A binder for this site on an inclusion body protein from Enterobacterales has to cover aliphatic and aromatic side chains on β-strands while also accommodating the amides, charges and backbone groups of the surrounding loops. Every structure here is predicted, and every verdict on binding is computed from those structures rather than measured.

The target sequence is: MGQTNSIYDCTVQILIYIDENIARVDQQLNTKGIYLIDNQLGTKNAHPALPITPGYVTTVARNDKIYWRIFLVDPNSKGSVEITSIGNCKAWGFNGQPEKAYDSLTAYSGKAEEPGNHAYNISINLITNDGNGMTLDFNHSLHVLNS

The starting design, a helical minibinder of 68 residues, is: MTRKEKIRERFEALLDNFKFAKKKGNDYVPNYILGAIAKKNPEFAKLKLYGVKIEEAIEKLEEFLKKI

The binder's first helix lies across target Leu15 and Phe71, and its second meets target Tyr17, Tyr35 and Ile37. Each design is made from the running best and compared with it.

The first design carries R10E, and predicted affinity rises sharply. In the binder's first helix, Arg10 lay against target Phe71 and Pro75 and hydrogen-bonded to the Leu72 backbone. Glu10 instead sits against target Tyr17 and Phe71, while binder Lys6 and Asn17 gain hydrogen bonds to the target backbone at Gly79 and Gln13. The shorter side chain may let the whole helix settle better. This becomes the running best.

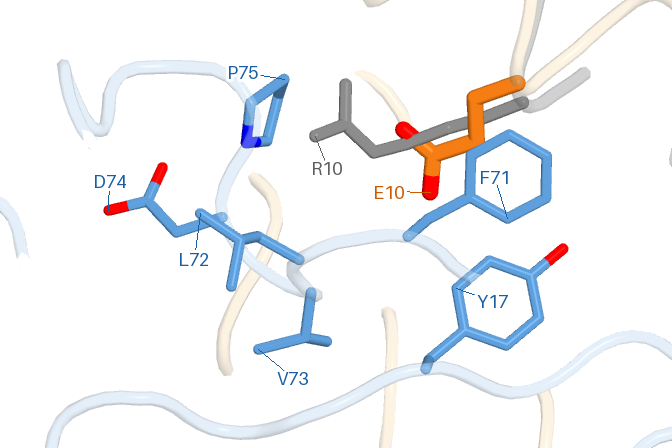
R10E is shown with the old side chain in gray, the new one in orange, and target residues including Tyr17, Phe71 and Pro75 in blue. These views use one predicted model apiece and draw its polar contacts as dashes; the text follows the consensus of the predictions, so the two can differ.

With D16H, computed binding is about the same. Asp16, in the binder's first helix, only grazed target Gln13, whereas histidine hydrogen-bonds to it and reaches target Ile7 and Tyr8. The added contacts bring no evident benefit, and Asp16 stays.

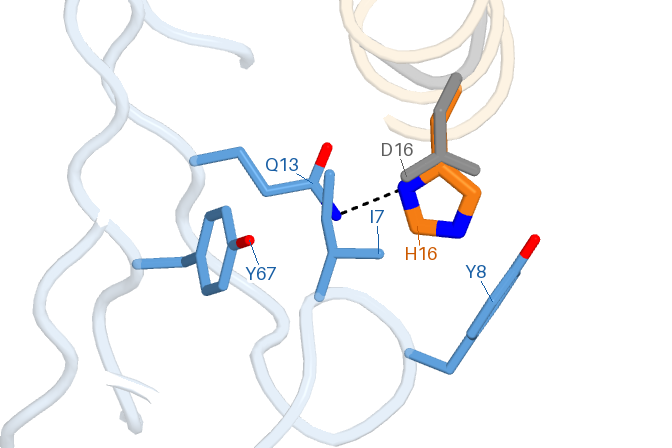
D16H is shown beside target Ile7, Tyr8 and Gln13.

I33V leaves predicted affinity essentially unchanged. In the binder's second helix, valine keeps isoleucine's contact with target Ile37 and adds Leu50. The position seems to tolerate a slightly smaller branched side chain, but the mutation is not carried forward.

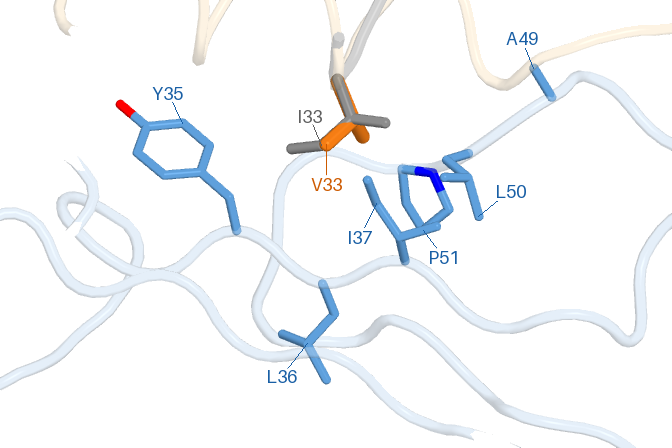
I33V is shown among target Tyr35, Ile37 and Leu50.

The R3S+I33L design is expected to be a weaker binder. Near the binder's N-terminus, serine gives up Arg3's hydrogen bond and packing with target Asn76. Binder Leu33 adds target Tyr17 and Tyr35 to its contacts, but the pose shifts and binder Asn17 loses its bond to the target's Gln13 backbone. Either mutation could be responsible, and neither is kept.

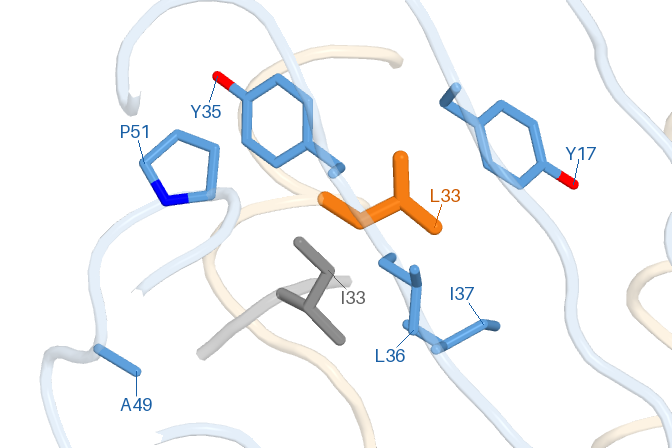
I33L is shown with target Tyr17, Tyr35 and Ile37.

For E10I+N41I, computed binding goes down. Binder Ile10 retains target Phe71 but leaves Tyr17. In the loop after the second helix, binder Ile41 still touches target Pro75, but its hydrocarbon side chain cannot replace Asn41's hydrogen bond to the target's Val73 backbone. The binder also moves on the target. Losing either polar group may matter, and both mutations are dropped.

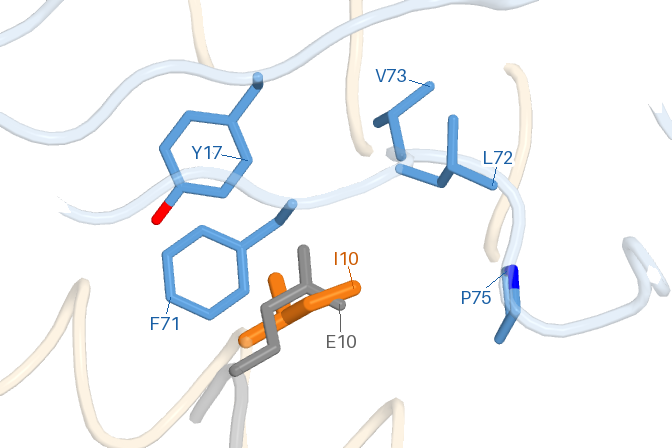
E10I is shown near target Tyr17, Phe71 and Pro75.

N17Y+A36S+K40R makes the design far less likely to bind, by the model. Previously, binder Asn17 hydrogen-bonded with target Gln13, and in the second helix Ala36 rested on target Tyr35 while Lys40 formed a salt bridge with target Asp19. The variant cannot be placed reliably, so its contacts are unknown and no single mutation can be blamed. The running best stands.

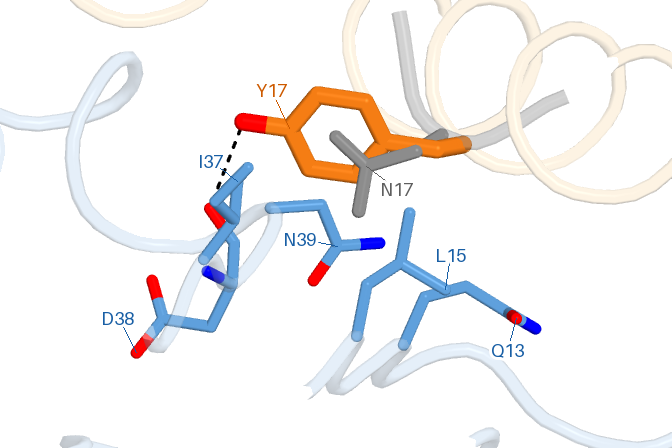
N17Y is shown with target Gln13, Leu15 and Asn39.

With K24G+G25N, predicted affinity falls steeply. At the end of the binder's first helix, Lys24 hydrogen-bonded to target Gln40 and the Thr11 backbone, and glycine loses both bonds. Binder Asn25 gains a backbone hydrogen bond with target Gly42, where Gly25 had no lasting contact. That may be poor compensation, and moving a glycine could also disturb the helix end. The pair is discarded.

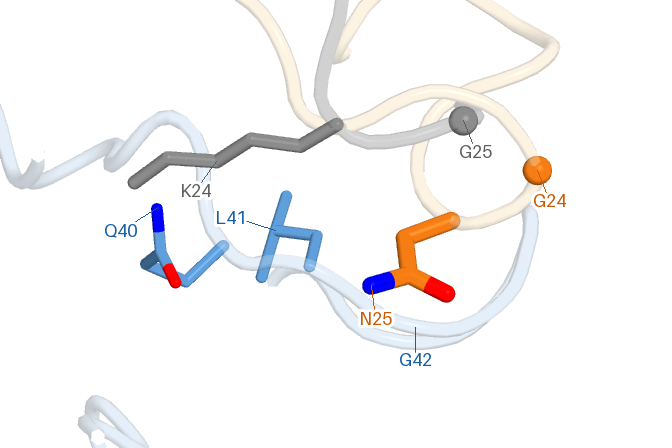
K24G+G25N is shown near target Gln40, Leu41 and Gly42, with the old binder laid onto the new pose.

For E10Q+Y28E+Y32F, predicted affinity is higher. Binder Gln10 leaves target Tyr17 but keeps Phe71 and hydrogen-bonds to the Leu72 backbone; an amide can donate such a bond, whereas a carboxylate cannot. Binder Phe32, in the second helix, touches target Pro51 where tyrosine touched Leu50, and loop position 28 has no persistent contact before or after. The new bond is a plausible cause, though it is not isolated. All three mutations enter the running best.

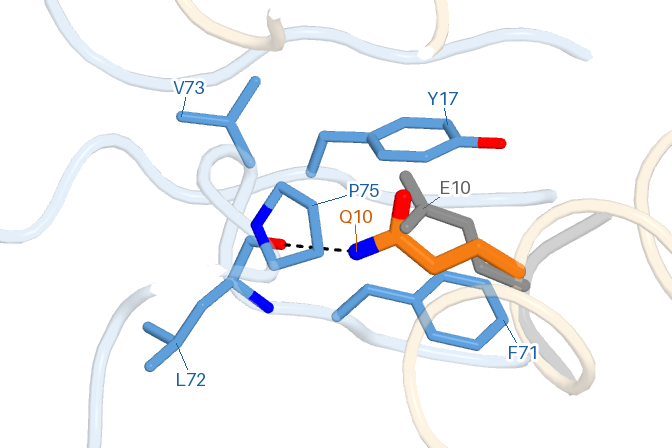
E10Q is shown beside target Tyr17, Phe71 and Leu72.

I37L makes little difference to computed binding. In the binder's second helix, leucine preserves the contacts with target Tyr17, Tyr35 and Val73 and loses the one with target Ile37. This hydrophobic patch appears to accept either isomer, and the running best keeps isoleucine.

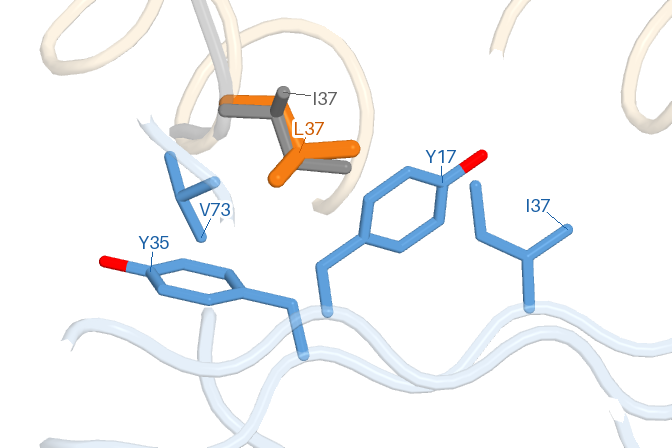
I37L is shown among target Tyr17, Tyr35, Ile37 and Val73.

The D16E+F20Q design is expected to be a stronger binder. Longer by one methylene, binder Glu16 rests against target Ile7 and Tyr8, where aspartate only brushed Ile7 and Gln13. A helical turn away, binder Gln20 keeps phenylalanine's contact with target Gln13 and releases Thr11. Binder Gln10 and Leu14 also pick up target Tyr17 and Ile37, respectively. Since histidine at position 16 reached the same target residues without benefit, reach alone is an unlikely explanation, and a polar residue beside target Gln13 may contribute. Both mutations are carried forward.

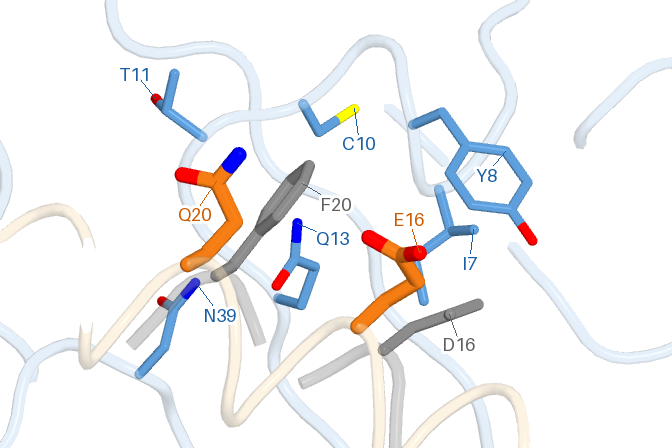
D16E+F20Q is shown with target Ile7, Tyr8, Thr11 and Gln13.

With L34S+N41D, predicted affinity is much lower. Leu34, in the binder's second helix, scarcely met the target, so serine may instead compromise the binder's own packing. Binder Asp41 stays against target Pro75 but loses the hydrogen bond to the Val73 backbone, as isoleucine did. This suggests a need for asparagine's donor group, although neither replacement is tested alone. The design is set aside.

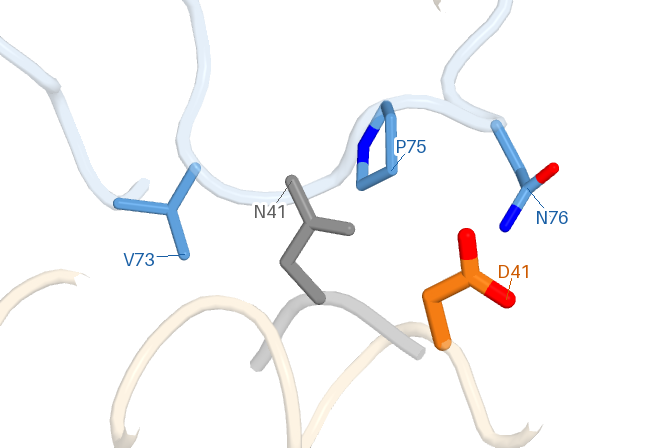
N41D is shown next to target Val73, Pro75 and Asn76.

E28I+I37Y sends computed binding far down. Binder position 28 remains without a stable target contact. At binder position 37, isoleucine spanned target Tyr17, Tyr35 and Ile37, but tyrosine meets only Tyr17, and the salt bridge from binder Lys40 to target Asp19 disappears. The ring is probably too bulky for a patch that accepted leucine. Neither mutation is retained.

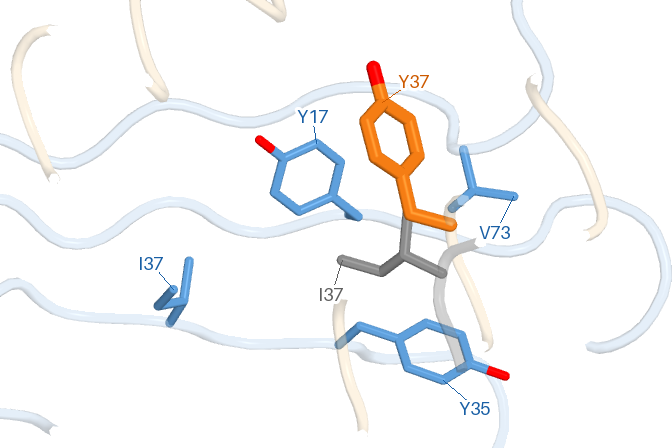
I37Y is shown with target Tyr17, Tyr35, Ile37 and Val73.

The Q10Y+P30I+I37W design is much less likely to bind, by the model. Binder Tyr10 adds target Pro75 and hydrogen-bonds to the backbone of Val73 instead of Leu72. In the binder's loop, Ile30 loses proline's contact with target Leu41, while binder Trp37 trades target Tyr35 and Ile37 for Pro48 and Val73. Binder Leu14 and Ala36 lose packing too, suggesting that the large rings hold the helices off the strands. The running best is unchanged.

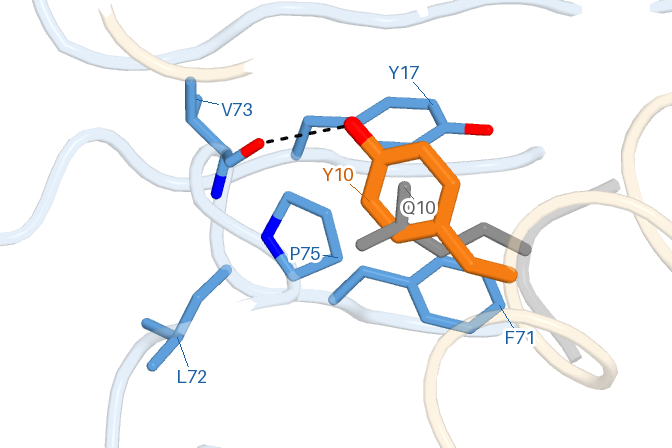
Q10Y is shown near target Tyr17, Phe71, Val73 and Pro75.

For R3M+E9R, predicted affinity falls a long way. Binder Met3 touches target Asn76 and Lys78 but lacks arginine's hydrogen bond to Asn76. Glu9, in the binder's first helix, formed a salt bridge with target Arg69, whereas Arg9 merely skims target Phe71 and Thr106. Charge repulsion and the missing hydrogen bond could both contribute, and the mutations are dropped.

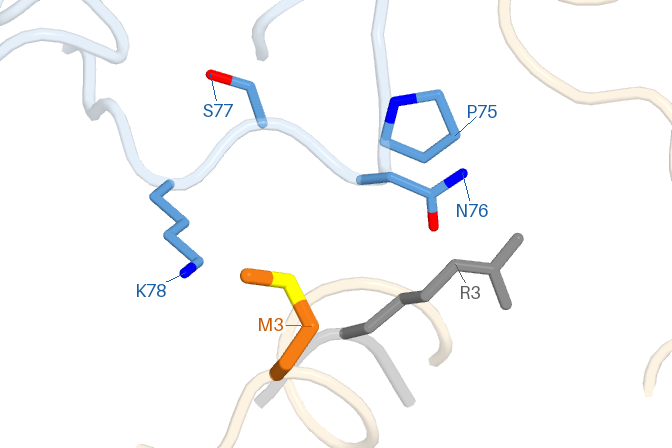
R3M is shown beside target Pro75, Asn76 and Lys78.

With N17Y+Q20Y, computed binding goes down sharply. Binder Tyr17 exchanges asparagine's hydrogen bond to the target's Gln13 backbone for one to the Asp38 backbone, and binder Tyr20 touches target Thr11 as well as Gln13. However, binder Ala13 and Leu14 both come off target Leu15, so the rings may make their contacts at the expense of close helix packing. Neither is kept.

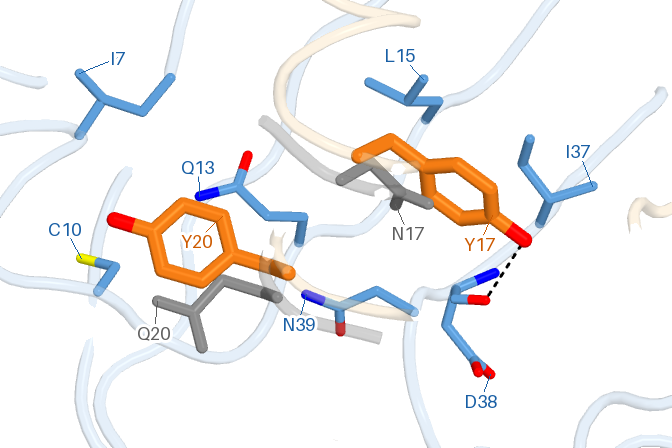
N17Y+Q20Y is shown among target Gln13, Leu15, Asp38 and Asn39.

The A13K+E16Q design is expected to be a far weaker binder. In the binder's first helix, Ala13 fitted against target Leu15 and Phe71, and Glu16 against target Ile7 and Tyr8. No dependable arrangement emerges for the variant. A long, charged lysine would plausibly fit badly in alanine's hydrophobic spot, but there are no contacts to confirm this, and the design is not adopted.

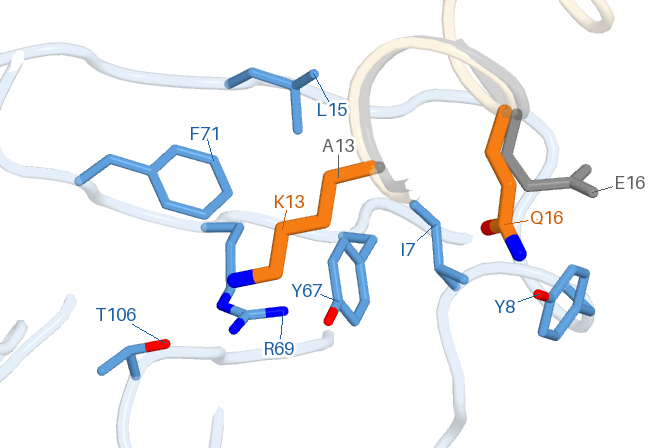
A13K+E16Q is shown near target Ile7, Tyr8, Leu15 and Phe71, with the variant laid onto the earlier design's pose.

The best design overall is R10Q+D16E+F20Q+Y28E+Y32F relative to the start. Its predicted affinity is much higher than the starting design's, and its interface is modelled with confidence.

Its sequence is: MTRKEKIREQFEALLENFKQAKKKGNDEVPNFILGAIAKKNPEFAKLKLYGVKIEEAIEKLEEFLKKI

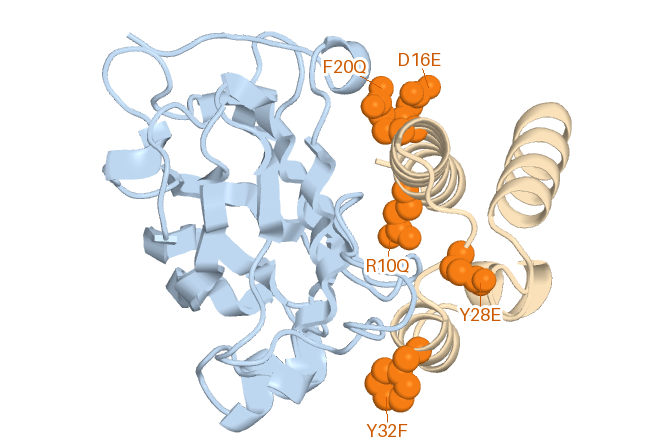
The final complex is shown with the target in pale blue, the binder in pale orange, and the side chains that differ from the start as orange spheres.

The predictions favor compact hydrophobic side chains over the target's strands. Binder Ala13 and Leu14 cover target Leu15, isoleucine or valine at binder position 33 meets target Ile37, and isoleucine or leucine at binder position 37 covers target Tyr17 and Tyr35. Binder position 10 does best with a medium-sized polar residue, glutamate or glutamine, and replacing its arginine is the only gain traced to a single mutation. Binder Glu16 and Gln20 are favored as a pair.

Around this center, the favored designs keep their polar links: binder Arg3 to target Asn76, Glu9 to target Arg69, Lys24 to target Thr11 and Gln40, Lys40 to target Asp19, and Asn17 and Asn41 to the target backbone at Gln13 and Val73. The predictions argue against removing those links, reversing the charge at binder position 9, placing lysine at 13, or putting large aromatic rings at 10, 17 or 37. These cautions all come from combined mutations, so the cost of each one remains an inference.